Student: The target is a bacterial ParE-like toxin domain-containing protein, or possibly one domain of it: MHYTTRRFWKCYDDLPPQVQETADQCYELLKADPSHPSLHFKKIGKKYWSVRAGLDYRALGVEVESGISWFWIGTHAEYDKLIGKL

The starting binder is this nanobody: DVQLQASGGGSVQAGGSLRLSCVASQNISRMSSIGWYRQVPGSQRERVALIIDGQANPAGSVEGRFTISRDNAKNSIYLQMNNLKPEDSAVYYCRAYNNQYYWGQGTQVTVSS

The predicted pose of the binder on its target:
């Protein structure tokens, strides 16, 4: 199961419209084929998960009992800063 | 392939309420997301509220004031807009997504102070 937080949607709303479209497509693909190579769907540390939303954007989620709760989406540069602090 | 028809817009005083409706030409249960966007002239469309996997996701600016719902039997989604403010004035569009985007015609909402 996949969930989204208020923080995720705040981040999403700040994205350029074209990137929002890429994020929507990424979510559909994640549901249909989580092993798809374009997603780079992977675990980070003990409880975090990441996916690629196009070349320049990433999303982060935290593992919860019934799935993954996505709490952030943003640029690859912002992602690098965030994962250095997890 | 999917046609969306939005209705229910109009003029209302600040603090008032409106209910928008959107009727789809195909079964809305097939859509991975469905909901509402709005646009003020000269600005980009912004998300108002989406239903994704049965879960409502309102924008922060309307949270607590707007409620999105759907009725699969009537092939419709609704936006209940309460405590309207002049900044809510916009053209409201319904949108559906299933591998591609489907946009309805807009319905004008005008909130006067």
């Amino acid at each position: 199961m996949h969930y989204t937080t208020r923080r995720f949607w705040k981040c999403y709303d700040d994205l350029p419209p074209q990137v929002q479209e890429t994020a929507d497509q990424c979510y559909e693909l994640l549901k249909a084929d989580p092993s798809h190579p374009s997603l780079h769907f992977k675990k980070i540390g003990k409880k975090y998960w990441s996916v690629r939303a196009g070349l320049d954007y990433r999303a982060l989620g935290v593992e919860v009992e019934s799935g993954i709760s996505w709490f952030w989406i943003g640029t690859h540069a912002e992602y690098d800063k965030l994962i250095g602090k997890l | 392939d999917v046609q969306l028809q939005a209705s229910g817009g109009g003029s209302v005083q600040a603090g008032g309420s409106l209910r928008l409706s959107c009727v789809a030409s195909q079964n809305i249960s097939r859509m991975s997301s469905i909901g509402w966007y709005r646009q003020v002239p000269g600005s980009q469309r912004e998300r108002v509220a989406l239903i994704i996997d049965g879960q409502a996701n309102p924008a922060g600016s309307v949270e607590g004031r707007f409620t999105i719902s759907r009725d699969n039997a009537k092939n419709s989604i609704y936006l209940q807009m309460n405590n309207l403010k002049p900044e809510d004035s916009a053209v409201y569009y319904c949108r559906a997504y299933n591998n591609q985007y489907y946009w309805g015609q807009g319905t004008q909402v005008t909130v006067s102070s």

Where do they meet?

Tutor: Mostly along the target's helices. All structures and binding effects here are computed, not measured, and numbering runs sequentially along each chain, without an antibody scheme.

In the binder's CDR2, Ile52 and Asn57 rest against target Trp9, while Asp53 engages target Tyr27 and Lys31. Ser32 of CDR1 and Arg95, Tyr97 and Tyr101 of CDR3 face a largely acidic target stretch: Glu21, Asp24, Gln25 and Glu28. Framework Arg47 and Glu63 form salt bridges with target Asp13 and Arg6, respectively.

Student: With that as the baseline, how would you describe the impact of A59R and Y101S on binding?

Tutor: Strongly negative, by prediction. Binder Tyr101 lies against target Glu21 and Asp24, hydrogen-bonding to the latter, and serine is probably too short to substitute. Binder Ala59 only grazes target Asp13. The candidate has no reliable pose, so its contacts are unknown.

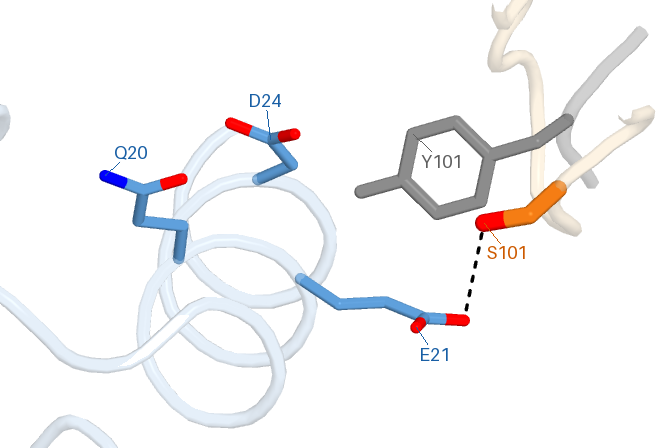
Y101S beside target Gln20, Glu21 and Asp24, with the old side chain gray, the new one orange and target residues blue. In every panel, a dashed line is a polar contact in that particular model; only those that persist from model to model count as bonds in the text.

Student: Describe the binding consequence of D53N with Y101I.

Tutor: A steep predicted decline. Asparagine lacks the charge that pairs binder Asp53 with target Lys31, and isoleucine cannot reproduce binder Tyr101's hydrogen bond to target Asp24. No dependable complex emerges, and either mutation could be responsible.

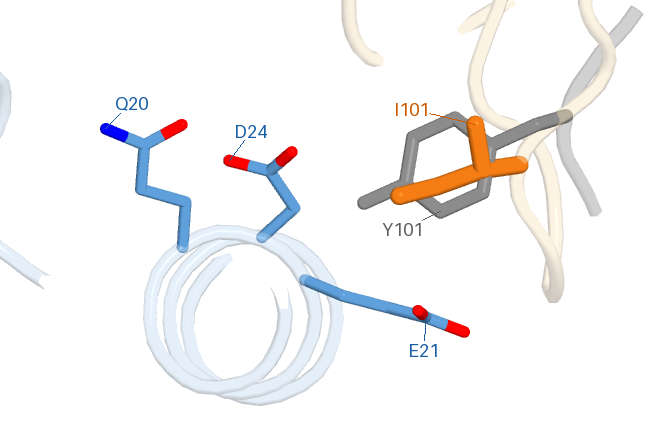
Y101I beside target Gln20, Glu21 and Asp24.

Student: True or false: relative to the baseline, N57D with Y97R would favor binding.

Tutor: False; it is predicted to disfavor binding heavily. Binder Asn57 hydrogen-bonds to target Trp9, and binder Tyr97 covers target Asp24, Gln25 and Glu28. Arginine might seem suited to those acids, but this candidate cannot be placed with confidence, leaving the cause open.

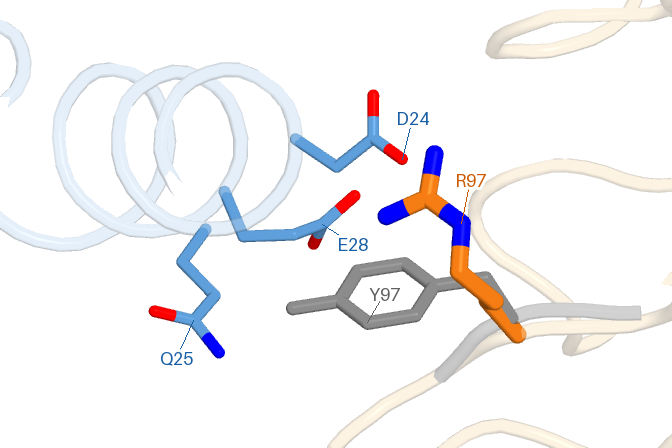
Y97R, laid onto the earlier design's pose, near target Asp24, Gln25 and Glu28.

Student: How does S33M with I52V look for binding?

Tutor: Very promising: predicted binding improves greatly, and this becomes the baseline. Binder Ser33 has no stable contact, whereas methionine reaches target Asp24, Tyr27 and Glu28. Binder Val52 touches target Trp9 and Tyr27 as isoleucine does. The long, flexible methionine plausibly fills unused space, though the mutations are not tested separately.

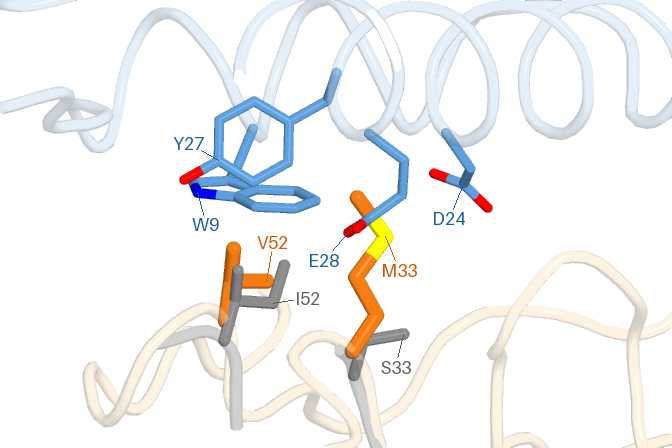
I52V and S33M with target Trp9, Asp24, Tyr27 and Glu28.

Student: What is the impact of V52I with Y97H?

Tutor: Negative, as modelled. The restored isoleucine still meets target Trp9 and Tyr27, but binder His97 keeps target Glu28 while losing Gln25, perhaps because its smaller, polar ring covers the helix less well. Elsewhere the framework gains contact with target Tyr12, while packing against target Tyr27 and Arg6 diminishes.

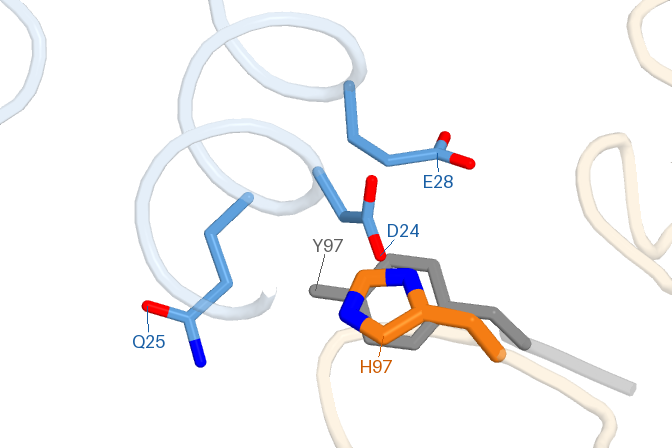
Y97H beside target Asp24, Gln25 and Glu28.

Student: Sum up Q55Y with N57V briefly.

Tutor: A predicted decline. Binder Val57 still touches target Trp9, but its side chain cannot make asparagine's hydrogen bond. Binder position 55 merely trades a glancing contact with target Thr4 for one with Tyr3. Binder Glu63 also stops nestling against target Arg6.

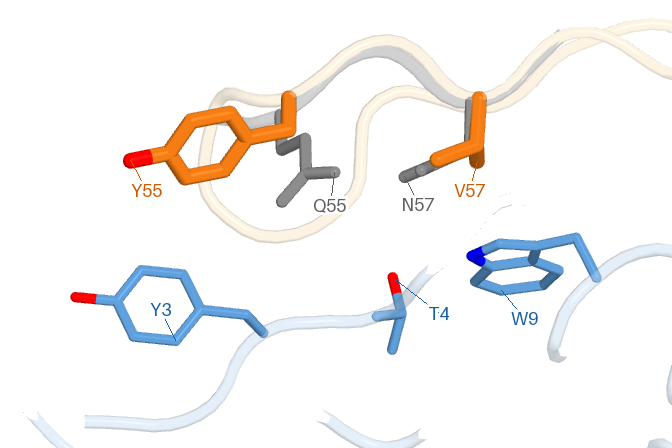
N57V and Q55Y with target Tyr3, Thr4 and Trp9.

Student: True or false: N98R with Y101I would favor binding.

Tutor: True, by prediction, and both join the baseline. Binder Ile101 retains target Glu21 but gives up Asp24, while binder Tyr37 and Arg47 pick up target Tyr12. Binder position 98 has no stable contact before or after, although arginine might attract the acidic surface from a distance. Y101I also appears in the losing pair with D53N, so a pair's outcome cannot be read as a verdict on each member.

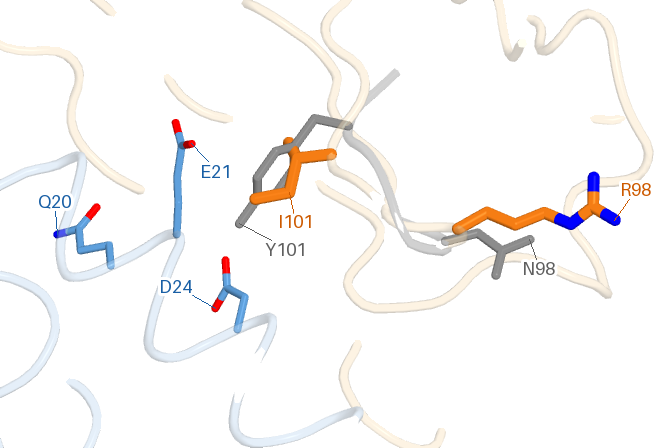
Y101I and N98R with target Gln20, Glu21 and Asp24.

Student: How does S32N with A59R look?

Tutor: Very poor; predicted binding deteriorates sharply, with no trustworthy pose. Asparagine may disrupt binder Ser32's hydrogen bond to target Glu28, or arginine may not fit where binder Ala59 brushes target Asp13. This second setback involving A59R casts suspicion on it without isolating it.

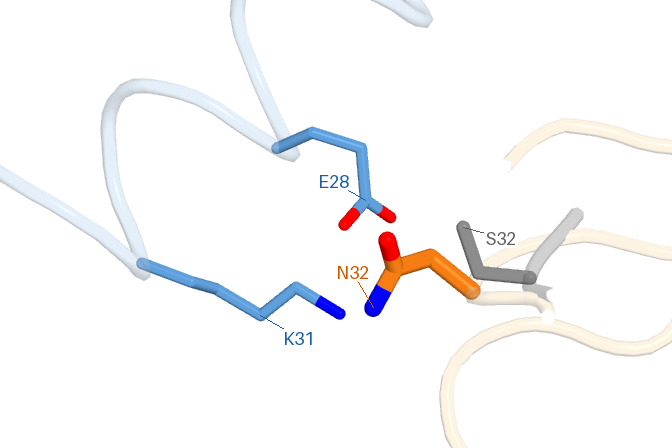
S32N, laid onto the earlier design's pose, near target Glu28 and Lys31.

Student: How would you describe the impact of V52I with R95Q?

Tutor: Strongly negative in the prediction, which finds no convincing arrangement. Neutral glutamine cannot keep binder Arg95's salt bridge with target Asp24. That is the likelier cause, since binder Ile52 sits against target Trp9 and Tyr27 in earlier designs.

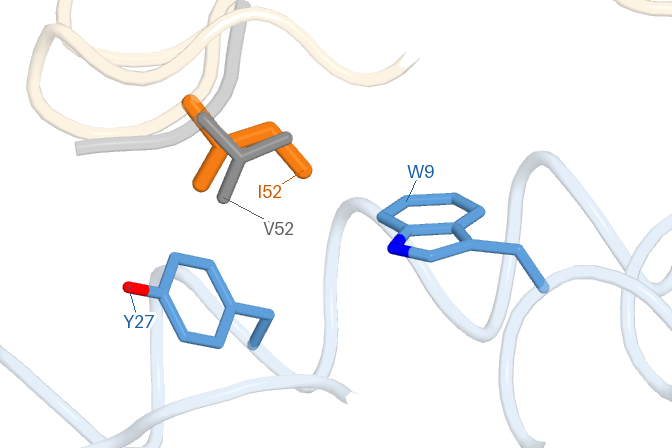
V52I beside target Trp9 and Tyr27.

Student: In brief, what follows from Y97F with I101V?

Tutor: A decline in computed binding. Binder Phe97 keeps target Gln25 and Glu28 and adds Asp24, binder Val101 still meets target Glu21, and binder Tyr37 gains a hydrogen bond to target Gln20. Both side chains shrink a little, but the contacts don't explain the result.

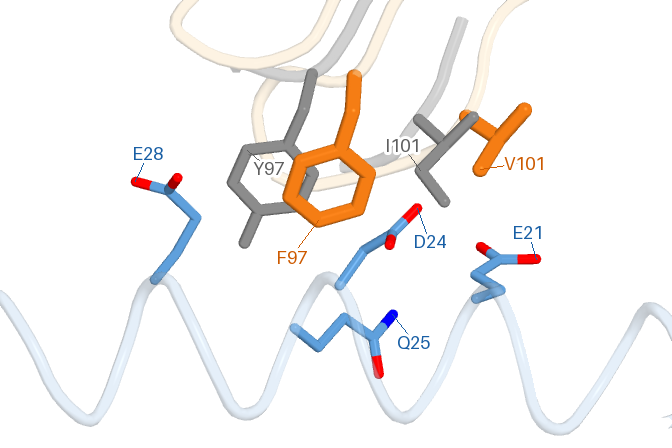
Y97F and I101V with target Glu21, Asp24, Gln25 and Glu28.

Student: True or false: N57R with Y97L would favor binding.

Tutor: True; predicted binding improves, making this the baseline. Binder Arg57 stays against target Trp9, exchanging asparagine's hydrogen bond there for one to the target's Thr4 backbone. Binder Leu97 adds target Asp24 to Gln25 and Glu28. Target Glu28 also gains packing from binder Ser32 and a hydrogen bond from the binder's Asn99 backbone. Arginine's reach may help, as may a closer fit of CDR3 around leucine.

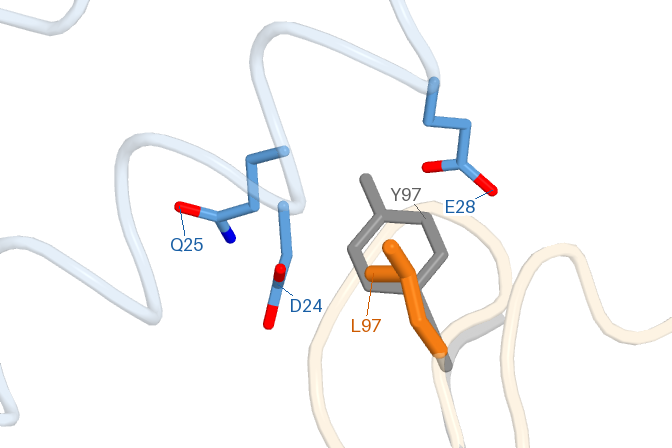
Y97L beside target Asp24, Gln25 and Glu28.

Student: How does D53E with R57P look for binding?

Tutor: Poor, with a large predicted loss. Binder Glu53 preserves the salt bridge to target Lys31 but loses Tyr27, suggesting that length matters alongside charge. Binder Pro57 lets go of target Thr4 and Trp9, and the salt bridge to target Arg6 disappears. New hydrogen bonds from binder Gln55 to target His2 and Thr4 apparently cannot compensate.

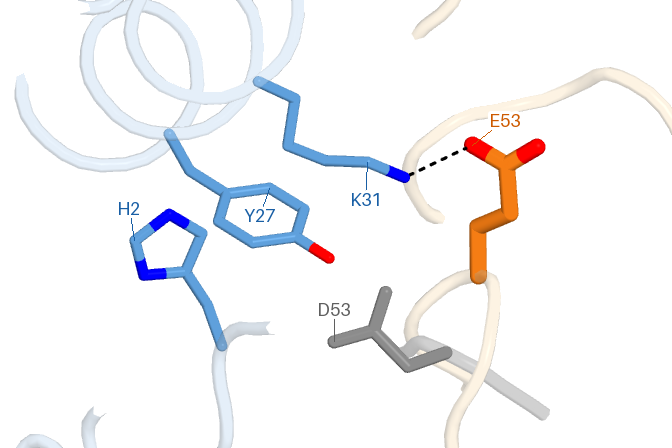
D53E beside target His2, Tyr27 and Lys31.

Student: What impact does S32G with I101D have?

Tutor: A strongly negative one is expected. Binder Gly32 loses serine's hold on target Glu28, binder Asp101 loses isoleucine's contact with target Glu21 and Gln25, and the nanobody shifts position. The acidic surface plausibly repels the new carboxylate.

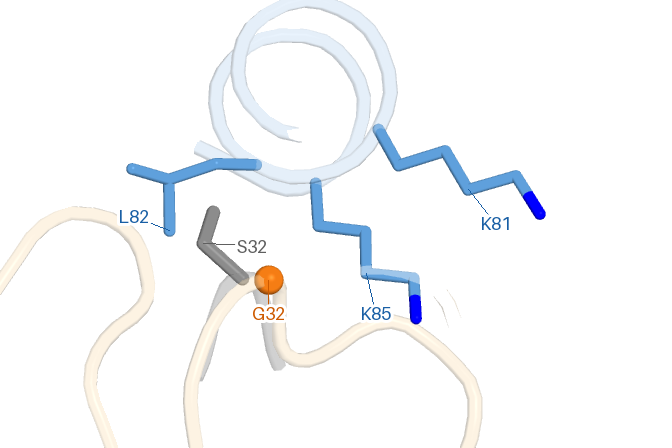
S32G, with the old binder laid onto the new pose, and target Lys81, Leu82 and Lys85.

Student: Give me a short verdict on L97A with I101T.

Tutor: A large predicted decline. Neither new side chain stays in contact with the target helix, and target Glu28 loses binder Ser32's packing and binder Asn99's backbone bond. Alanine and threonine probably offer too little nonpolar bulk.

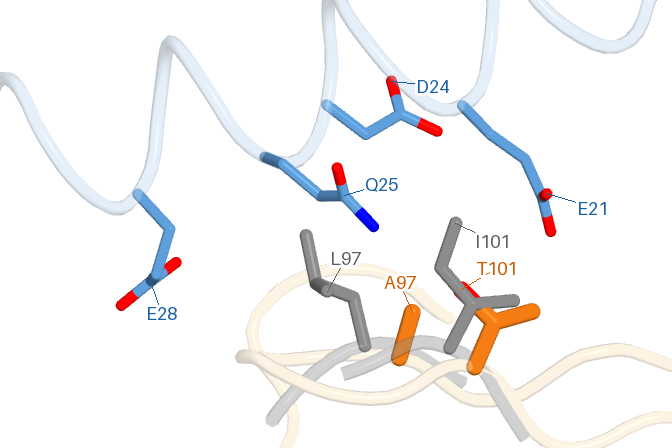
L97A and I101T with target Glu21, Asp24, Gln25 and Glu28.

Student: True or false: D53A with N99Q would favor binding.

Tutor: False; it is expected to disfavor binding. Binder Ala53 only skims target Tyr27, without aspartate's hydrogen bond to it or salt bridge to target Lys31. Binder Gln99 loses the backbone bond to target Glu28 and hardly reaches Gln25. Either loss could matter.

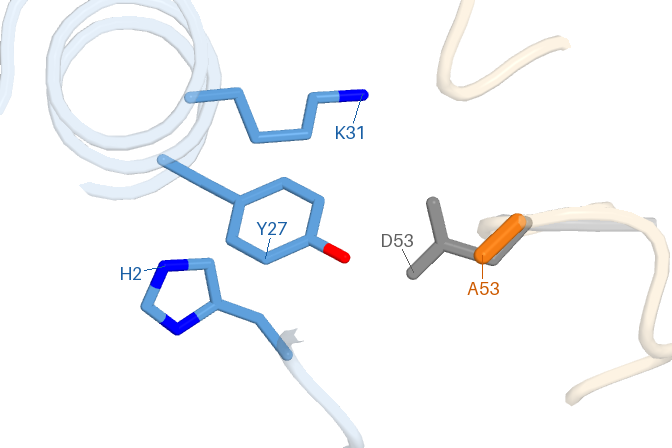
D53A beside target His2, Tyr27 and Lys31.

Student: How does L97D with I101N look?

Tutor: Very poor; modelled binding falls steeply. Binder Asp97 replaces leucine's packing with a negative charge near target Glu28, which likely repels it. Binder Asn101 no longer holds target Glu21 and Gln25. A new hydrogen bond from binder Ser32 to target Lys31 doesn't rescue the candidate.

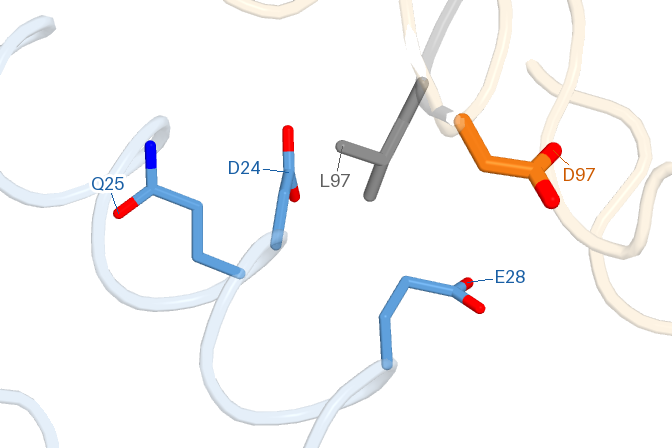
L97D beside target Asp24, Gln25 and Glu28.

Student: How would you describe the impact of L50M with L97Q?

Tutor: Negative, by prediction. Binder position 50 touches target Trp9 either way. Binder Gln97 hydrogen-bonds to the target's Asp24 backbone but loses Gln25, and target Glu28 again loses binder Ser32's packing and binder Asn99's backbone bond. Extra hydrogen bonds, including others to target Thr4 and Lys31, seem not to make up for leucine's fit.

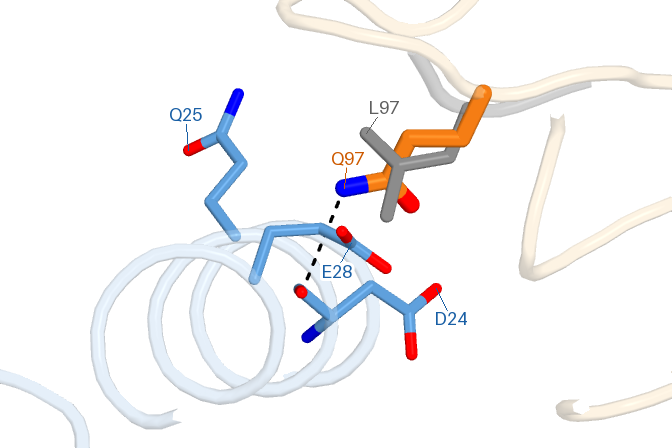
L97Q beside target Asp24, Gln25 and Glu28.

Student: Which design comes out best overall?

Tutor: The one carrying S33M, I52V, N57R, Y97L, N98R and Y101I. It is predicted to bind far better than the start, with a confidently modelled interface: DVQLQASGGGSVQAGGSLRLSCVASQNISRMSMIGWYRQVPGSQRERVALIVDGQARPAGSVEGRFTISRDNAKNSIYLQMNNLKPEDSAVYYCRALRNQIYWGQGTQVTVSS

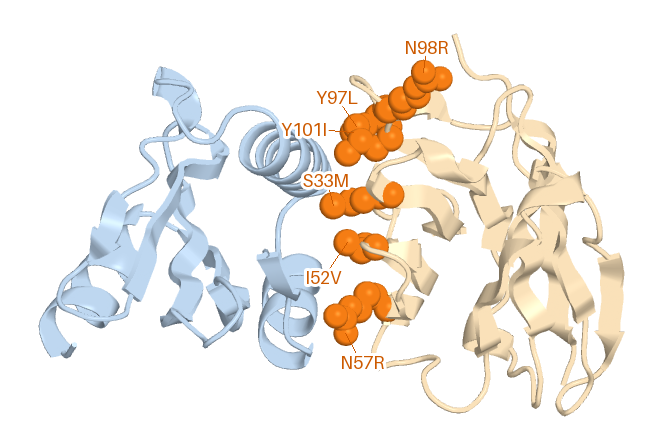
The whole final complex, with the target pale blue, the binder pale orange and side chains that differ from the start as orange spheres.

Student: So what does this target want from a binder?

Tutor: The predictions favor nonpolar packing combined with well-placed charges, though paired mutations make individual preferences tentative. Along the target helix from Glu21 to Glu28, they favor binder Met33, Leu97 and Ile101, despite the surface's acidity. Around target Trp9, they favor binder Leu50, Val52 and the long Arg57, which also reaches the target's Thr4 backbone.

They also favor keeping the polar anchors: binder Arg95 for target Asp24, binder Asp53 for target Tyr27 and Lys31, and binder Ser32 and the Asn99 backbone for target Glu28. Framework Tyr37, Arg47 and Glu63 engage target Tyr12, Asp13 and Arg6, respectively.

In the binder, they argue against small, polar or acidic replacements at 97 and 101, proline at 57, arginine at 59, and replacing Asp53 or Arg95.